# Mutating a nanobody against a bacterial FHA domain

The target was an FHA domain-containing protein from Gammaproteobacteria, and the binder a 119-residue nanobody. Residues are numbered sequentially along each chain, not by an antibody scheme.

Target sequence: MAEGSLCPILELRCQGKVLGRYSLEPFHSLSIGRDPGNPIVVNDPAISRHHAEIFTLSTQRRDVVIKDLGSTNGTRVRGQRIERQILEIGDVIQLGSHELVLVRS

Starting nanobody: QVQLAETGGGLVQPGGARTLSCAASESLSNFLVIGWYRQAPGKPRELVAEITSDGRTYYGDSLKGRFTISRDNAANTVNLQMNNLAPEDTALYYCNALWDYGLYVRYYWGQGTQVTVSS

Here is the predicted structure of the unmutated complex.
Amino acid sequence: MAEGSLCPILELRCQGKVLGRYSLEPFHSLSIGRDPGNPIVVNDPAISRHHAEIFTLSTQRRDVVIKDLGSTNGTRVRGQRIERQILEIGDVIQLGSHELVLVRS
Amino acid sequence: QVQLAETGGGLVQPGGARTLSCAASESLSNFLVIGWYRQAPGKPRELVAEITSDGRTYYGDSLKGRFTISRDNAANTVNLQMNNLAPEDTALYYCNALWDYGLYVRYYWGQGTQVTVSS
Repeated sequence: MAEGSLCPILELRCQGKVLGRYSLEPFHSLSIGRDPGNPIVVNDPAISRHHAEIFTLSTQRRDVVIKDLGSTNGTRVRGQRIERQILEIGDVIQLGSHELVLVRS
Repeated sequence: QVQLAETGGGLVQPGGARTLSCAASESLSNFLVIGWYRQAPGKPRELVAEITSDGRTYYGDSLKGRFTISRDNAANTVNLQMNNLAPEDTALYYCNALWDYGLYVRYYWGQGTQVTVSS
């Protein structure tokens, strides 16, 4: 990776328990949903099969972006329903009873 | 699926200039970011320049002031103007695009175009 060795990391949690950690590699995106084909699988009835997607907008600035994919119940960050949102470290994406947290960017 | 084709490479003398073009097979209305990267033999691939759909640009640290990225909607290309080229700029130059299809986003790479600056 040309911009150093540290990739953004997303942490999936449910009721405070960490279920998984996911590294956002350069030139890759991480889709989120109930469908087992997603890199981030969220087994939650409130979550669409293809719910949202996380990617970087700029490799120089490493802006981490969450994009809602037309989900039934929407994607919320900081209490607000979003279509597309730049995340900051500590931001929590609400996913039904689950949370996805940007723990390193 | 988007296909990217780089043109404009070739042999150039030190101090020379080149414009590289990255042509997209689909309209530029749906990209989120398109960038130029380069890789010299034995070195990791590095960012040269990138441009977002809203026109913001970013450049690799060692390239400030010599290279300019721009978008040409009429030609459906993203161009890299390179000035004052030096032997250390010799590399295979690639474009990469992050494309938004609504239901997913996807990264695409071109095949690359070689720029060789004589020593």

Every structure and outcome here was computed, and none has been confirmed by experiment.

The starting design lay across a patch of target strands and loops. Its Leu32, Leu98 and Val105 rested on target Phe55, and Val33 on target Leu57, while Tyr37, Asn96, Tyr107 and Trp109 gathered around target Phe27. In CDR2, Glu50 hydrogen-bonded to the target's Ser58–Gln60 stretch, and in CDR3, Asp100 formed a salt bridge with target Lys67. This design served as the first lead.

## Val33→Trp and Leu103→Phe

With Val33→Trp and Leu103→Phe, the nanobody was predicted to bind far worse, and no reliable pose emerged. Val33 in CDR1 had sat against target Leu57, whereas Leu103 in CDR3 only grazed target Leu69. Tryptophan may have been too bulky for valine's place, but the two mutations were not tested separately.

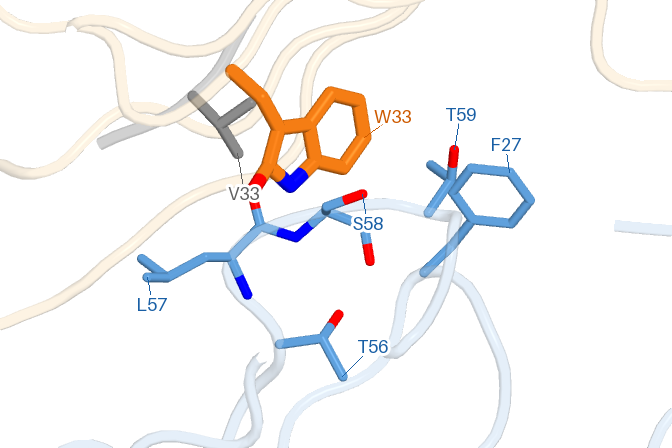
Val33→Trp near target Leu57, with the old side chain in gray, the new one in orange and target residues in blue. Dashes in these pictures mark polar contacts in a single prediction; the text counts only contacts that most of the models share.

## Leu32→Lys, Leu98→Ala and Tyr104→His

Combining Leu32→Lys, Leu98→Ala and Tyr104→His was predicted to destabilize the complex severely, leaving its arrangement uncertain. Both leucines had covered target Phe55, while Tyr104 lay at the fringe of the interface. Making one leucine charged and shortening the other plausibly deprived that ring of its hydrophobic partners.

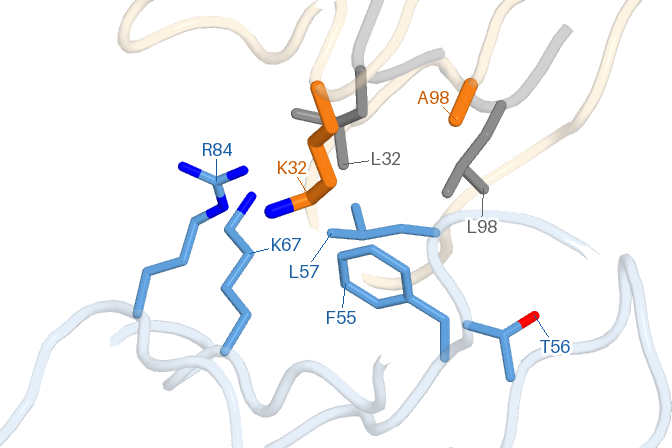
Leu32→Lys and Leu98→Ala around target Phe55 and Leu57.

## Tyr107→Ile

The Tyr107→Ile variant was predicted to bind much worse and had no dependable pose. This CDR3 tyrosine had leaned on target Phe27 and His28 and hydrogen-bonded to the backbone of target Thr56. Isoleucine is hydrophobic too, but its branched shape probably could not replace a flat ring.

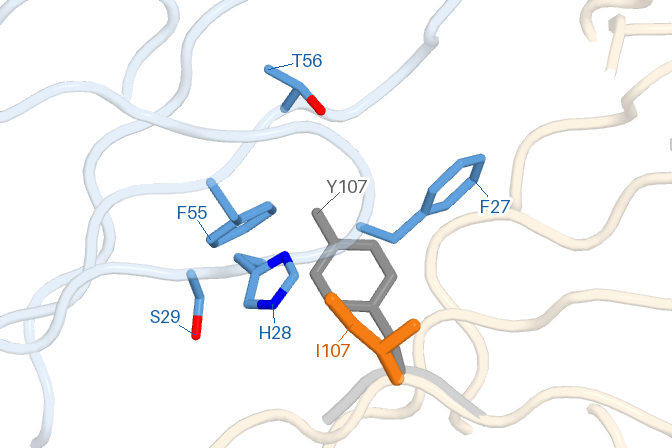
Tyr107→Ile, overlaid on the earlier design's pose, beside target Phe27, His28 and Thr56.

## Arg56→Ser

Arg56→Ser left predicted binding about the same, so the lead stood. The CDR2 arginine had been near another positive charge, target Arg61, and serine made no lasting contact. Any relief from repulsion may have been small, or offset by Glu50 losing its hydrogen bond to the backbone of target Thr59.

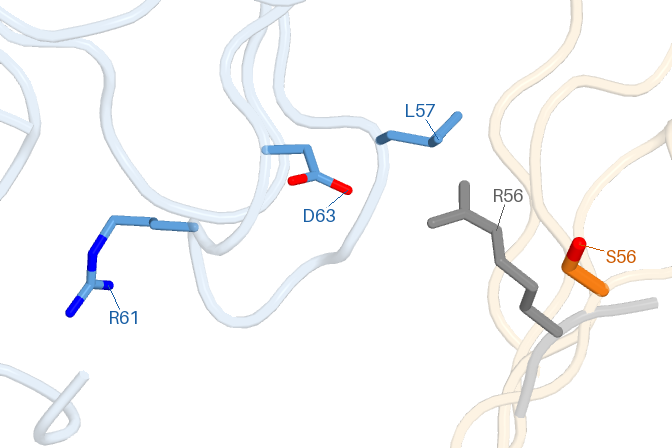
Arg56→Ser near target Arg61 and Asp63.

## Leu103→Arg

Leu103→Arg was predicted to stabilize the complex, and this variant became the current lead. Both side chains only brushed target Leu69, so the contacts do not explain the gain. One possibility is that a polar residue suits this peripheral spot better than leucine.

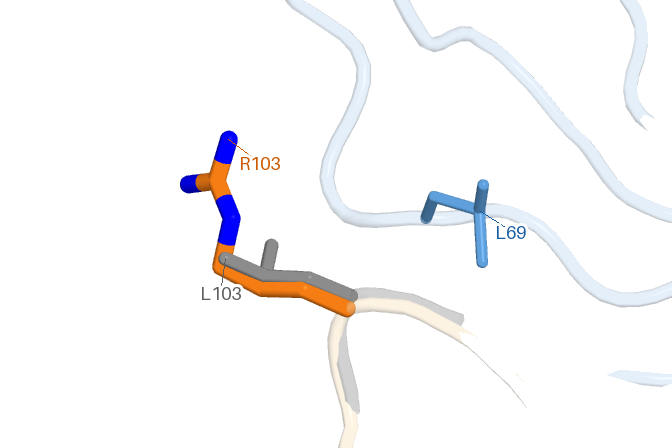
Leu103→Arg next to target Leu69.

## Tyr58→Arg, Tyr59→Ser and Arg106→His

Together, Tyr58→Arg, Tyr59→Ser and Arg106→His were predicted to make binding far worse, and the nanobody could not be placed with confidence. Tyr58 in CDR2 had rested on target Gln60 and Arg61, while the other two hardly met the target. An arginine facing target Arg61 could have been repelled, though any of the three might be responsible.

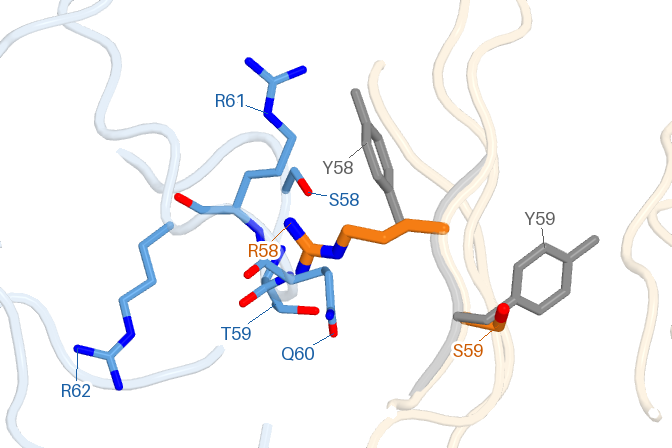
Tyr58→Arg and Tyr59→Ser, overlaid on the earlier design's pose, near target Gln60 and Arg61.

## Asn96→Asp and Val105→Ile

The pairing of Asn96→Asp with Val105→Ile was predicted to destabilize the complex greatly and gave no trustworthy pose. Asn96 had touched target Phe27. Val105 had nestled among target Glu53, Phe55 and Lys67, with a backbone hydrogen bond to Glu53. Even these modest swaps could have buried a charge against an aromatic ring or crowded a snug site.

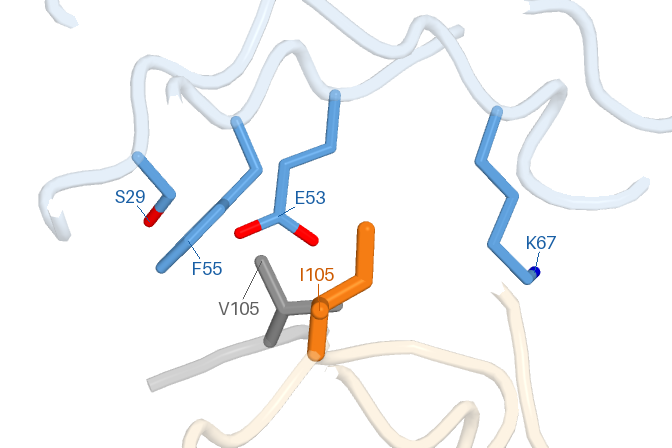
Val105→Ile among target Glu53, Phe55 and Lys67.

## Arg56→Tyr and Tyr58→Gln

Predicted binding was essentially unchanged by Arg56→Tyr and Tyr58→Gln, and neither was kept. Position 56, which had no persistent contact in the current lead, now lay against target Arg61 and hydrogen-bonded to it. Gln58 preserved tyrosine's packing on target Gln60 and Arg61. Extra contacts at this edge evidently did not guarantee a gain.

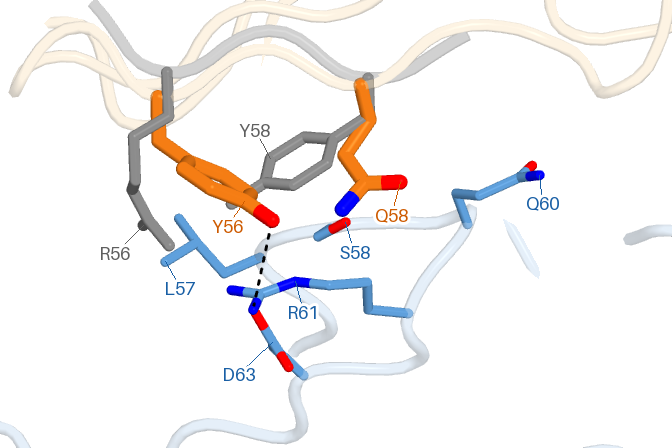
Arg56→Tyr and Tyr58→Gln beside target Gln60 and Arg61.

## Asp100→Thr and Tyr107→Phe

A variant carrying Asp100→Thr and Tyr107→Phe was predicted to bind worse. Neutral threonine gave up the salt bridge to target Lys67. Phenylalanine stayed on target Phe27 and His28 but, lacking a hydroxyl, lost the bond to the backbone of target Thr56. Either loss could have contributed, and new CDR3 contacts with target Leu69 did not compensate.

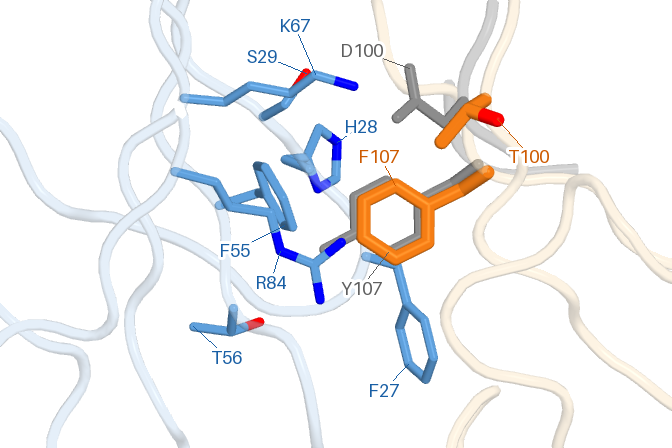
Asp100→Thr and Tyr107→Phe with target Lys67, Phe27, His28 and Thr56.

## Tyr58→Trp, Val105→Tyr and Tyr107→Lys

Introducing Tyr58→Trp, Val105→Tyr and Tyr107→Lys was predicted to destabilize the complex sharply, with no convincing pose. Tryptophan added bulk beside target Gln60 and Arg61, tyrosine overfilled, perhaps, the valine site on target Phe55, and lysine replaced the ring against target Phe27. Their individual effects could not be separated.

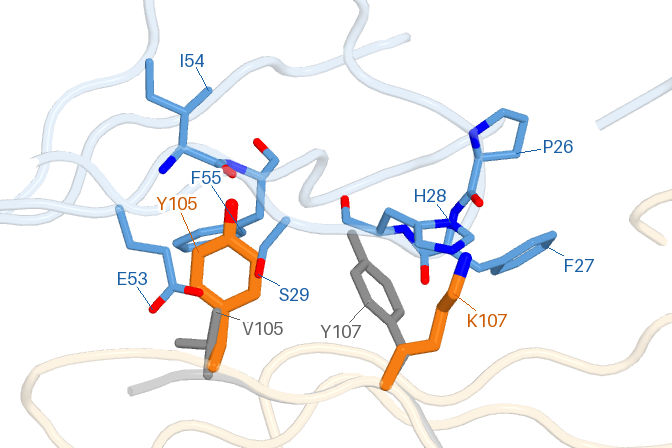
Val105→Tyr and Tyr107→Lys, overlaid on the earlier design's pose, near target Phe27, Glu53 and Phe55.

## Gly102→Asn and Val105→Ser

With Gly102→Asn and Val105→Ser, the nanobody was predicted to bind far worse. Position 102 remained marginal, near target Lys67. Ser105 kept the backbone bond to target Glu53 and still touched target Phe55, but traded packing on target Glu53 and Lys67 for a hydrogen bond to that lysine. Asp100 even gained a salt bridge to target Arg84. Valine's nonpolar bulk, or glycine's flexibility, may have mattered more than these polar additions.

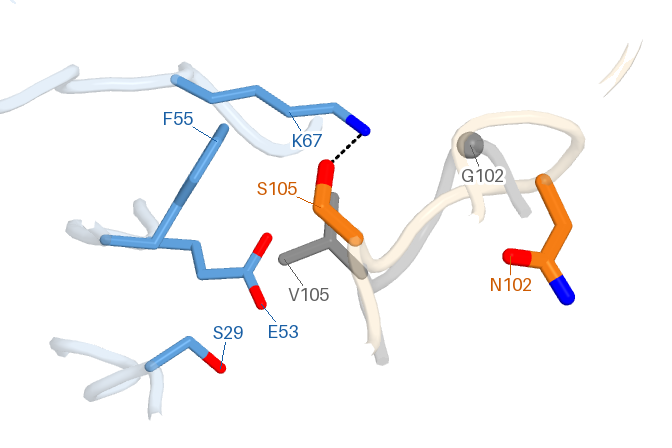
Gly102→Asn and Val105→Ser near target Glu53, Phe55 and Lys67.

## Tyr104→Arg

Tyr104→Arg made no appreciable difference to predicted binding and was not retained. Like tyrosine, arginine only skimmed target Glu53 and Leu69, forming no salt bridge with the glutamate. A new hydrogen bond from the Gly102 backbone to target Lys67 brought no evident benefit.

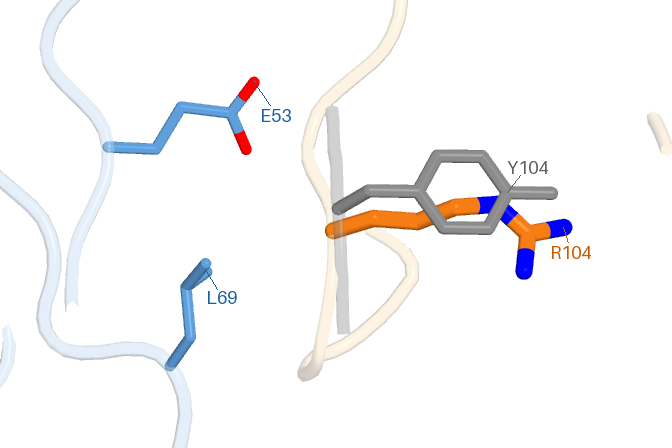
Tyr104→Arg near target Glu53 and Leu69.

## Arg56→Ser, Tyr58→Gly and Tyr104→His

The combination of Arg56→Ser, Tyr58→Gly and Tyr104→His was predicted to bind better, and all three joined Arg103 in the current lead. Ser56 and His104 made little or no contact, and Gly58 gave up tyrosine's packing on target Gln60 and Arg61. Elsewhere, Asp61 lost its bond to target Gln60, Leu47 met target Thr59, and the backbones of Gly102 and Val105 bonded to target Lys67 and Ser29, respectively.

Trimming CDR2 may have let the nanobody settle differently. Arg56→Ser alone had been neutral earlier, hinting that the gain involved its companions.

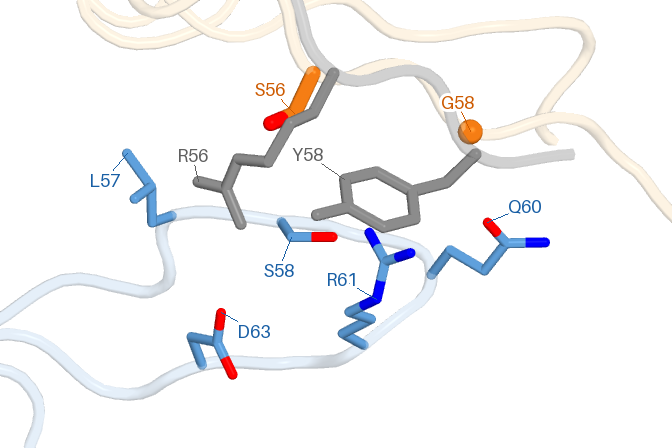
Arg56→Ser and Tyr58→Gly near target Gln60 and Arg61.

## Gly102→Asp and Tyr107→Gln

Gly102→Asp with Tyr107→Gln was predicted to destabilize the complex badly, and the pose became unreliable. The Gly102 backbone had bonded to target Lys67, an arrangement aspartate might disturb despite its complementary charge. Glutamine removed the ring facing target Phe27 and His28, as isoleucine and lysine had in earlier variants with similar outcomes.

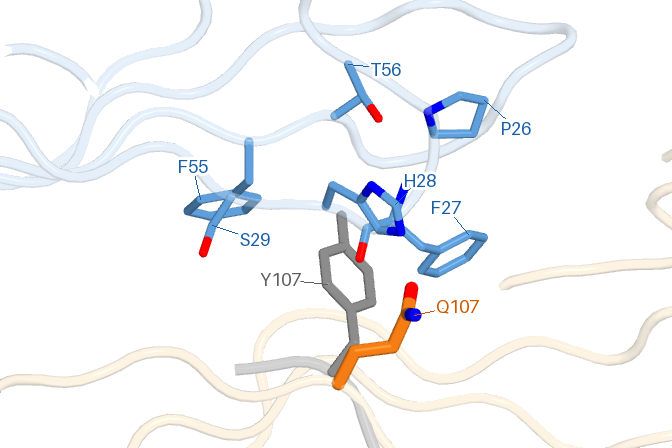
Tyr107→Gln beside target Phe27, His28 and Thr56.

## Ser53→Asp and Tyr107→Phe

Adding Ser53→Asp and Tyr107→Phe was predicted to stabilize the complex, making this the current lead. In CDR2, Ser53 had lacked a regular partner, but aspartate formed a salt bridge with target Arg84, and neighboring Thr52 came to rest on target Leu57. Phe107 again kept the ring contacts without the bond to target Thr56.

The salt bridge is a plausible, unisolated source of the gain. The hydroxyl at 107 appeared dispensable, which points toward Asp100→Thr as the earlier pair's problem.

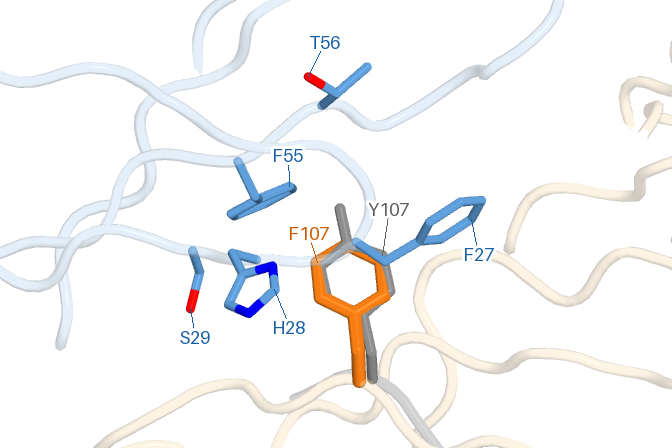
Tyr107→Phe against target Phe27 and His28, with Thr56 nearby.

## Asp100→Tyr

The Asp100→Tyr variant was predicted to bind far worse. Tyrosine lay against target Leu69 instead of pairing with target Lys67, and the whole nanobody shifted. Tyr37 lost its hydrogen bond to target Thr59, and Leu47 moved off target Gln60. The salt bridge thus seemed to help hold the binder in position.

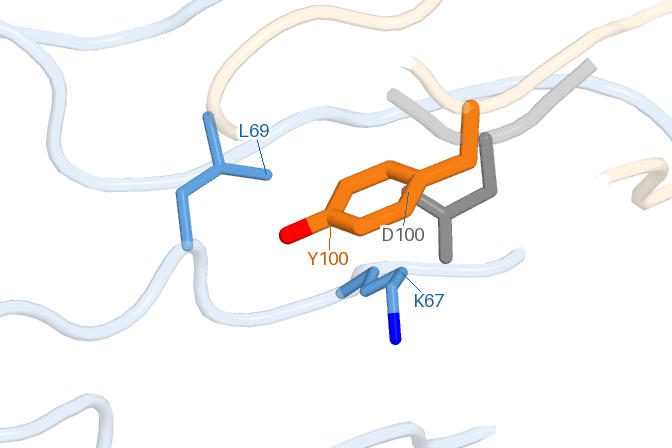
Asp100→Tyr near target Lys67 and Leu69.

## Thr52→Phe and His104→Arg

Thr52→Phe and His104→Arg were together predicted to destabilize the complex, so the lead was unchanged. Phe52 stayed on target Leu57 and reached target Arg61, while Arg104 remained peripheral. However, Tyr37 and Leu47 lost their contacts with target Thr59. Since arginine at 104 had been neutral before, the larger ring at 52 is the likelier cause.

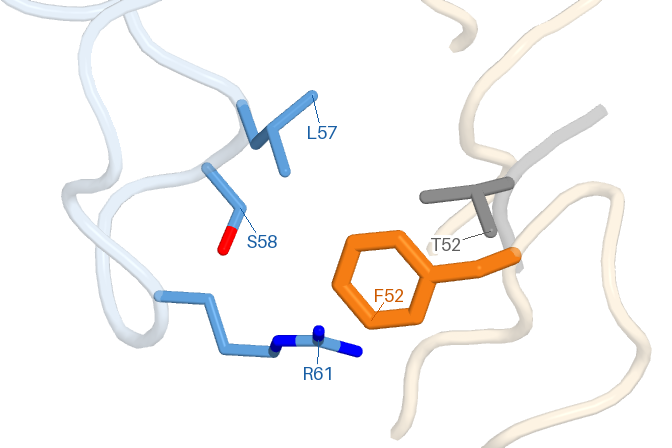
Thr52→Phe beside target Leu57 and Arg61.

## The final design

The best design overall carried Ser53→Asp, Arg56→Ser, Tyr58→Gly, Leu103→Arg, Tyr104→His and Tyr107→Phe. It was predicted to bind far better than the start, with a confidently modelled interface.

Final nanobody: QVQLAETGGGLVQPGGARTLSCAASESLSNFLVIGWYRQAPGKPRELVAEITDDGSTGYGDSLKGRFTISRDNAANTVNLQMNNLAPEDTALYYCNALWDYGRHVRFYWGQGTQVTVSS

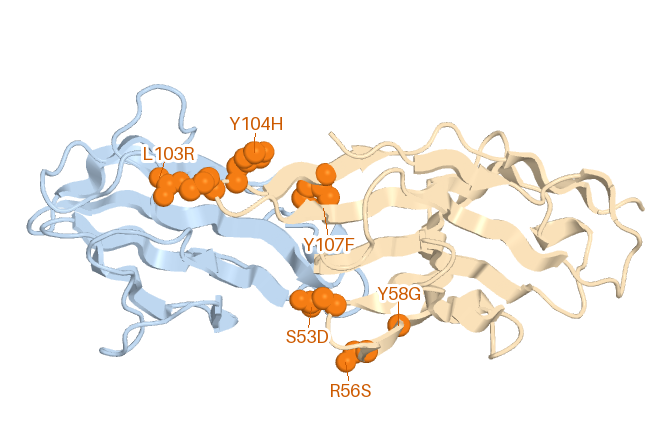
The final complex, with the target in pale blue, the nanobody in pale orange and mutated side chains as orange spheres.

## What this target wants from a binder

The predictions favor covering the target's two interface phenylalanines. Target Phe27 and His28 preferred an aromatic ring at binder position 107, with Tyr37, Arg45, Asn96 and Trp109 also surrounding Phe27. Target Phe55 was served by the aliphatic Leu32, Leu98 and Val105, and target Leu57 by the compact Val33 and Thr52. Variants that altered these five fared worse, though always with other mutations present.

Around that core, the predictions favor acidic side chains: Asp100 for target Lys67, Asp53 for target Arg84, and Glu50, assisted by Tyr37, for hydrogen bonds to the target's Ser58–Gln60 stretch. The edges were more forgiving, accepting small residues at binder positions 56 and 58, arginine at 103 and several side chains at 104.

The models argue against losing the ring at 107 or the charge at 100 and, more tentatively, against replacing Gly102, resizing Val105 or adding bulk beside target Leu57.